# Designing a minibinder for a helix-turn-helix regulator

The target is a helix-turn-helix transcriptional regulator from Alteromonadales.

Target sequence: MVTTAPINHKSSPHPKHLAVSKLAESSSDRFILEPECKAITALSRQRRWELEREGRFPKRVKLGERTNAWRLSELQAWMESATASRAV

Starting binder sequence: QHLSKKHRRAAKLFLKIVKVVVKGLAHSKDDADPDYAYNMMDRLAPFAEGKDDEKLKAKLRKFLDWAIKKGLIENSKDVRELRRLL

The two are predicted to dock like this:
Amino acid sequence: MVTTAPINHKSSPHPKHLAVSKLAESSSDRFILEPECKAITALSRQRRWELEREGRFPKRVKLGERTNAWRLSELQAWMESATASRAV
Amino acid sequence: QHLSKKHRRAAKLFLKIVKVVVKGLAHSKDDADPDYAYNMMDRLAPFAEGKDDEKLKAKLRKFLDWAIKKGLIENSKDVRELRRLL
């Protein structure tokens, strides 16, 4: 009975599984329109406007006179900053 | 710089009217009107900060007309007084 031979510890896993995972993570930036911005941040349009004027929320990207957007990466950085200020 | 008494009165009326516009925008059925309104209120913010510029006042009059047309505000006493002070 030789079911546990140590030969297997010299076999390396294929790295392509890791590369696929990292590629998926690195390709996620996009413009976020108003409905999704509200869903992501849980903030009203008014509250985001107030925070932006205080320099505490990412600036709007004005894609048109009647169309505002935010970069997903900037919203994520904002959320990281908000959680970093937690007490404890 | 210094705000005149007239301009301070106008700025207070402007900010009061902005609050009414914001409340009305919460009931909008799409995002185009609210996006426009918040962009315009940002462009008009220097007025509340004391900027006395005829182009800025013209934008403010246009914004008031638009907001009345959209039913976000009425041609109230406050709106008429703000126009009188411009």

All structures and binding effects described here are computed predictions, not measurements.

## The binder's first two helices

In what direction, if any, would the binder mutation Y36L move binding? Downward, by prediction. Y36, on the binder's second helix, lies against the target's E65 and R66. With leucine there, the complex cannot be modelled reliably. A flat aromatic ring may cover these long side chains better than a shorter, branched group can.

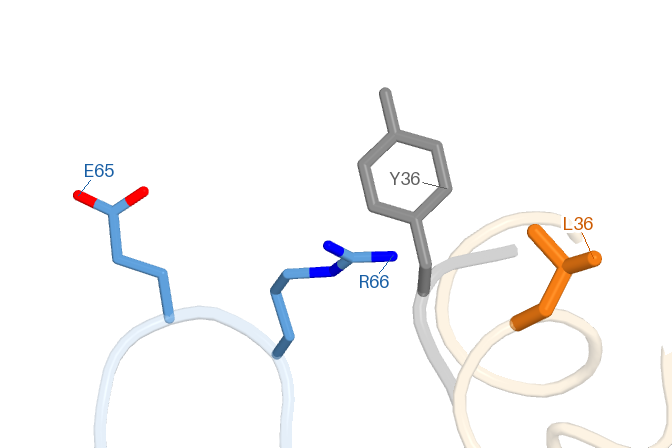
Y36L beside the target's E65 and R66, with the old side chain gray, the new one orange and target residues blue, as in all the close-ups. Dashes in these pictures mark polar contacts in a single prediction; a bond that most other predictions lack is treated as absent in the text.

Is V22L an upgrade? No, it is a predicted downgrade. V22, on the binder's first helix, rests against the target's Q46. Leucine is also hydrophobic, but it branches farther from the backbone, and that shape may fit less well. The variant's placement is too uncertain to confirm this.

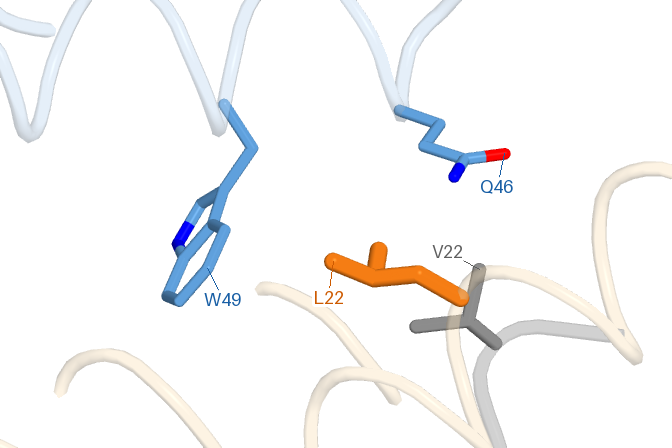
V22L near the target's Q46 and W49.

Suppose a colleague thinks that A32G, Y38F and A45K together weaken binding. Do the predictions agree? They do. All three sit on the second helix. A32 touches the target's R66, Y38 lies across its R45, Q46 and W49, and A45 grazes its R53. Glycine can loosen a helix, phenylalanine lacks tyrosine's hydroxyl, and lysine brings positive charge toward an arginine. Any of these could contribute, and no dependable model of the complex emerges to separate them.

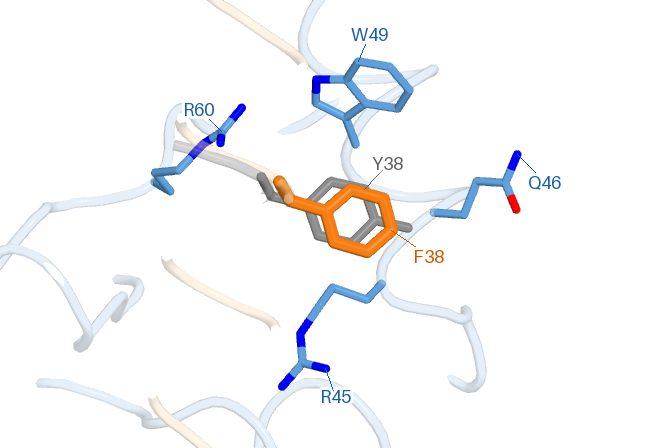
Y38F with the target's R45, Q46, W49 and R60.

Which way would D42R move binding? Sharply downward, in the prediction. The binder's D42, midway along the second helix, forms salt bridges with the target's R53 and R60 and a hydrogen bond with its W49, though it also sits near the like-charged E52. The variant finds no convincing placement. Reversing the charge probably turns attraction to the arginines into repulsion.

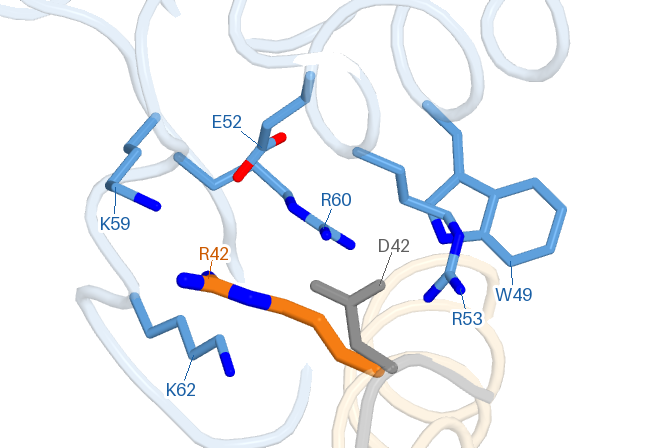
D42R laid onto the earlier design's pose, among the target's W49, E52, R53, K59, R60 and K62.

## Around the target's R45 and R53

Is the combination of P34Q, E49D and W66T an upgrade? No, it is computed to be a downgrade, and its binding geometry is unresolved. The binder's P34 rests on the target's R45, its E49 forms a salt bridge with the target's R53, and its W66, on the third helix, only brushes the target's R66. A shorter acid might miss the salt bridge, and removing tryptophan might disturb the binder's fold, but neither effect is isolated.

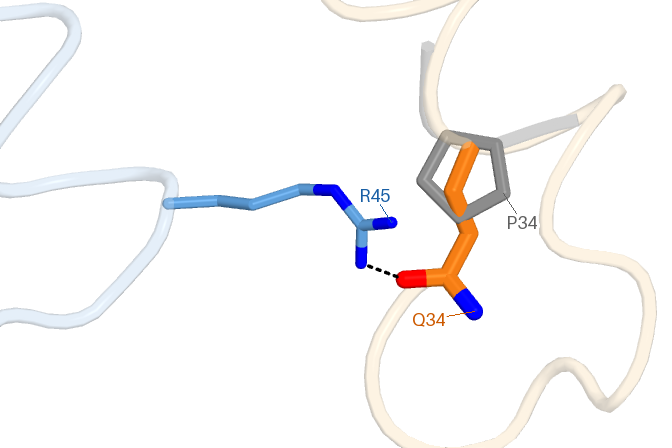
P34Q next to the target's R45.

Would our colleague be right that P34A binds more poorly than the parent sequence, the best design so far? No, it is predicted to bind much more strongly, and it becomes the new parent. Alanine meets the target's R45 just as proline did, so the contacts do not explain the gain. One possibility is that alanine, which favors helices and restores a backbone NH, lets the early part of the second helix settle better while keeping the side chain small.

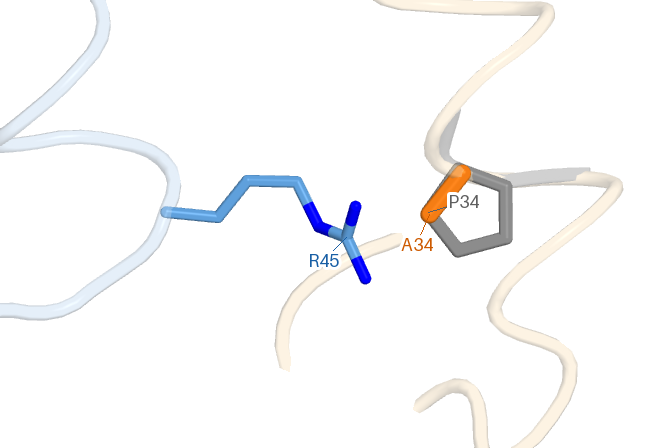
P34A next to the target's R45.

Where would V22A, A32L and D42F together take binding? Far downward, according to the prediction, with no trustworthy arrangement of the two chains. These mutations shrink the side chain facing the target's Q46, enlarge the one facing its R66, and remove the acid that pairs with its R53 and R60. Losing those salt bridges is a plausible cost, but this design cannot apportion the blame.

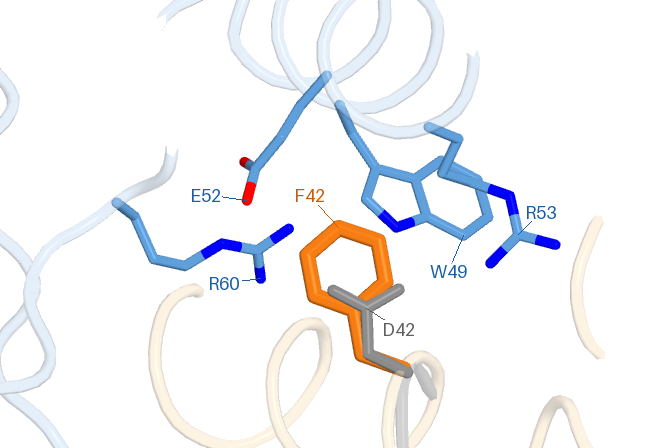
D42F laid onto the earlier design's pose, with the target's W49, E52, R53 and R60.

## Near the target's W49 and R66

Is A45W an upgrade? Yes, a predicted upgrade, and it joins P34A in the parent sequence. The binder's A45 hardly reached the target's R53, whereas tryptophan lies against both R53 and W49. Its broad ring suits an aromatic neighbor and the flat, charged end of an arginine. That added surface apparently outweighs the binder's D42 again coming close to the target's E52.

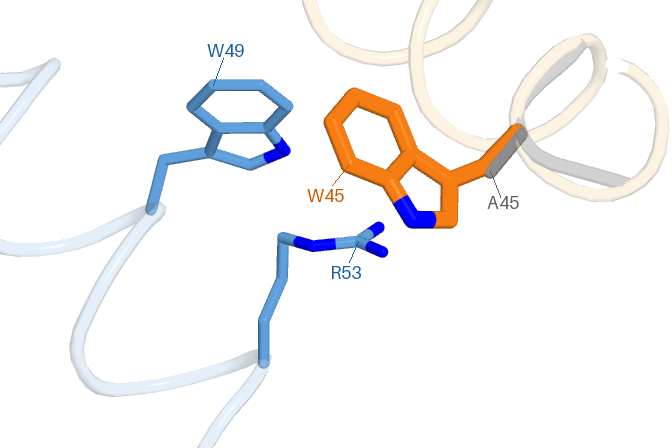
A45W against the target's W49 and R53.

Is it true that V22M binds more poorly than the parent sequence? No, predicted binding is comparable, and the parent stays. Methionine keeps valine's contact with the target's Q46 and extends to its W49, while the binder's Y36 loses touch with the target's E65. The gain and loss may cancel. Since leucine fared worse in the starting design, flexibility may help a larger side chain fit here.

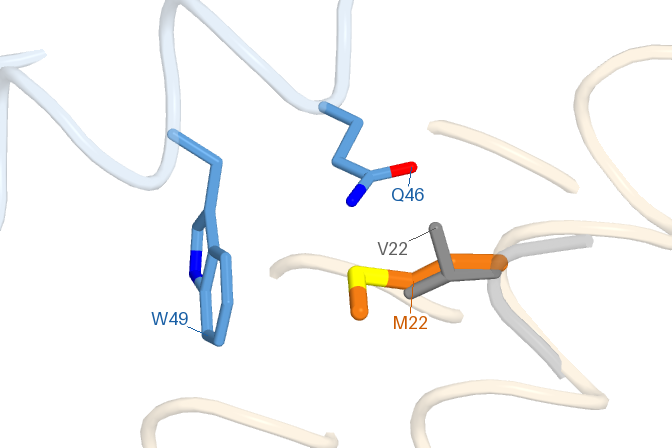
V22M with the target's Q46 and W49.

In what direction would A32L alone move binding? Steeply downward, as modelled. Leucine still touches the target's R66, but its neighbors suffer. The binder's D31 loses contact with the target's E34, and the binder's D35 loses both its contact with T67 and its hydrogen bond to the backbone of N68. The extra bulk seems to push this end of the helix out of place, which may also have contributed to the earlier decline of the combination containing A32L.

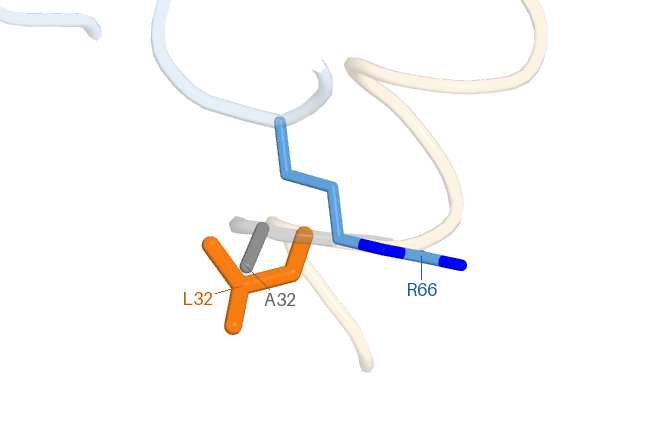
A32L beside the target's R66.

## Along the second helix

Is D42E an upgrade? No, the prediction makes it more of a sidegrade, so aspartate stays. Glutamate keeps the salt bridge to the target's R60, adds one to its K62, and remains near its E52. It gives up the hydrogen bond to the target's W49, and the binder's Y38 slips off Q46. Set beside D42R, this suggests that negative charge matters more here than exact length.

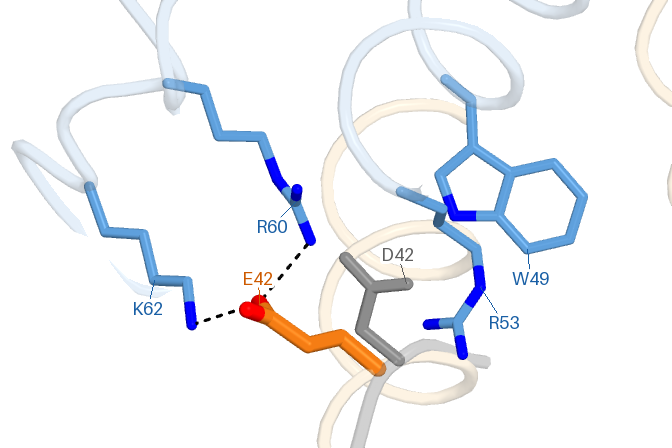
D42E with the target's W49, R53, R60 and K62.

Our colleague expects Y38F alone to weaken binding. Is that borne out? Yes, predicted binding is far weaker. Phenylalanine retains the contacts with the target's R45, Q46 and W49, along with the hydrogen bond from the binder's backbone to R60. The only listed loss is between the binder's D35 and the target's T67. The contacts do not account for so large a drop, so a conservative mutation with a similar footprint is no guarantee of a similar result.

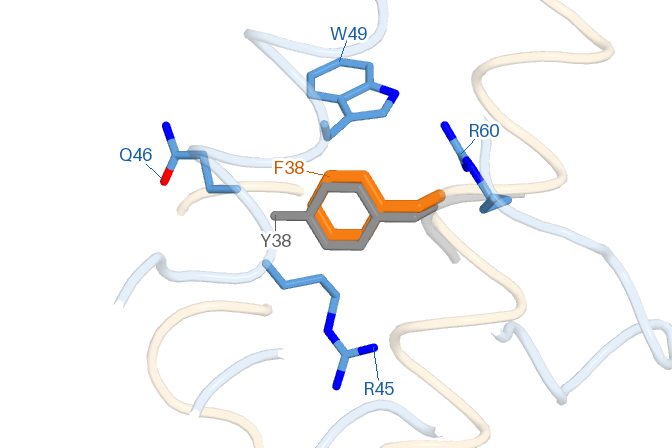
Y38F among the target's R45, Q46, W49 and R60.

How would D31W, A32Q and D42M together shift binding? Strongly downward, by computation. There are new contacts: the binder's W31 spreads over the target's L33, E34 and P35, Q32 hydrogen-bonds to the target's T67, and M42 lies against its W49, E52, R53 and R60. The binder's D30 and M41 also engage the target's R66 and W49, respectively.

However, the salt bridges from D31 to the target's R45 and from D42 to its R60 disappear. So do the binder's D35 contact with T67 and its Y38 backbone bond to R60. Added surface seems a poor trade for these interactions, though no single mutation can be held responsible.

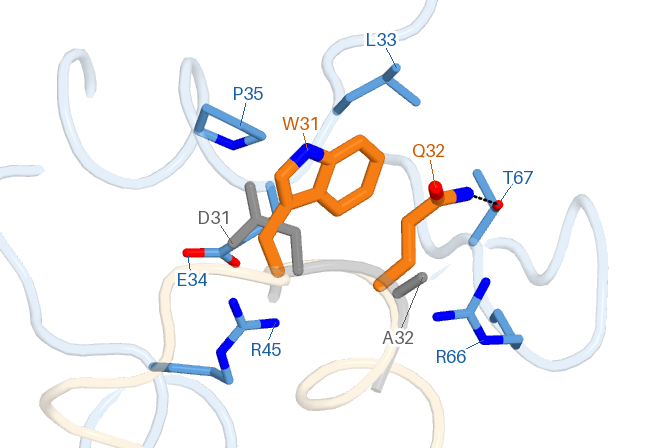
D31W and A32Q with the target's L33, E34, P35, R45, R66 and T67.

Is N39K an upgrade? No, it is a large predicted downgrade. The binder's N39 hydrogen-bonds to the target's R60, N68 and the backbone of E65, and rests against its K62. A short amide can both donate and accept hydrogen bonds, whereas lysine only donates and brings positive charge near R60 and K62. That mismatch is the likely cause, although the variant cannot be positioned with any certainty.

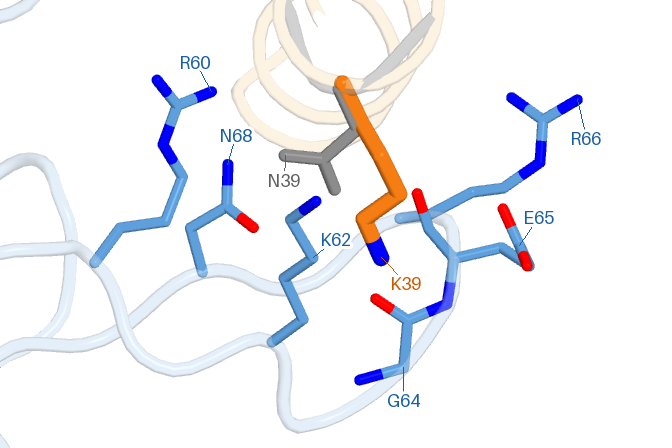
N39K laid onto the earlier design's pose, with the target's R60, K62, G64, E65, R66 and N68.

## Across the binder's face and beyond

Is our colleague right that D33M, Y38L and E74G together bind more poorly than the parent sequence? No, they are predicted to bind more strongly, and all three are carried forward. The binder's M33 only skims the target's R66, where aspartate made a salt bridge. L38 fits against the target's R45, W49 and R60, without tyrosine's Q46 contact or the backbone bond to R60. Position 74, in a binder loop, has no lasting target contact before or after.

Elsewhere, the binder's V22 reaches the target's W49, and the backbones of its L25 and S28 hydrogen-bond to the target's R45. The binder's D35 leaves both its salt bridge with R45 and its unfavorable proximity to E34, while D42 loses its bond to W49. The smaller leucine may let the first helix draw closer, but the credit belongs to the set.

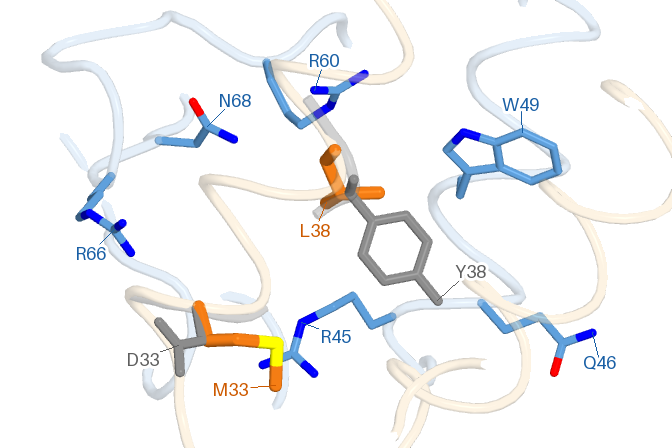
Y38L and D33M with the target's R45, Q46, W49, R60, R66 and N68.

In what direction, if any, would V20A move binding? In none: the prediction stays about level, and valine is kept. Neither residue at this position on the binder's first helix makes a steady contact with the target, which probably explains the indifference.

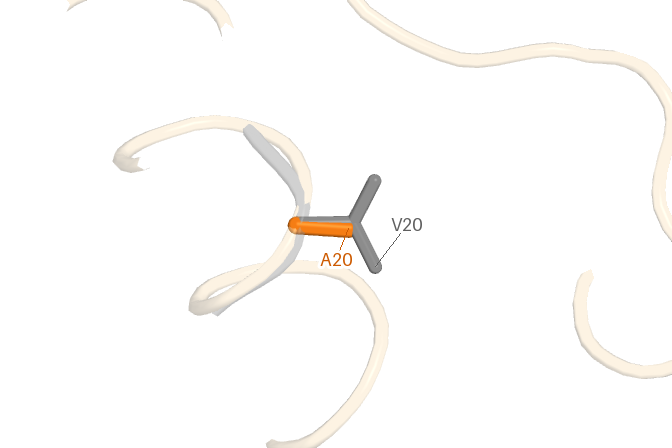
V20A, with no target residue close enough to be drawn.

## What this target wants

The best design carries D33M, P34A, Y38L, A45W and E74G. It is predicted to bind far better than the starting binder, with a confidently modelled interface.

Final binder sequence: QHLSKKHRRAAKLFLKIVKVVVKGLAHSKDDAMADYALNMMDRLWPFAEGKDDEKLKAKLRKFLDWAIKKGLIGNSKDVRELRRLL

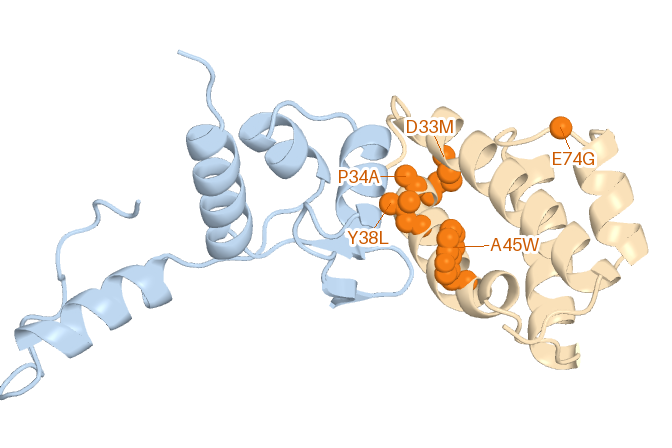
The final complex, with the target pale blue, the binder pale orange and side chains that differ from the start shown as orange spheres.

The predictions favor a binder whose second helix answers the target's positive charges with well-placed acids and hydrogen bonds. The binder's D31 pairs with the target's R45, and an acid at 42, either aspartate or glutamate, pairs with R60 and K62. The binder's N39 bonds to the target's R60, N68 and the backbone of G64 and E65. Its D35 holds the stretch from R66 to N68, with Y36 covering E65 and R66.

Around the target's W49, the predictions favor hydrophobic side chains: V18, V22, L38 and especially tryptophan at 45, with the caveat that L38 was tried only in combination. Near the target's R45 and R66, they favor small alanines at binder positions 34 and 32, alongside backbone hydrogen bonds from L25 and S28 to R45.

They disfavor positive charge at binder positions 39 and 42, bulk at 32, leucine at 22 or 36, and phenylalanine at 38.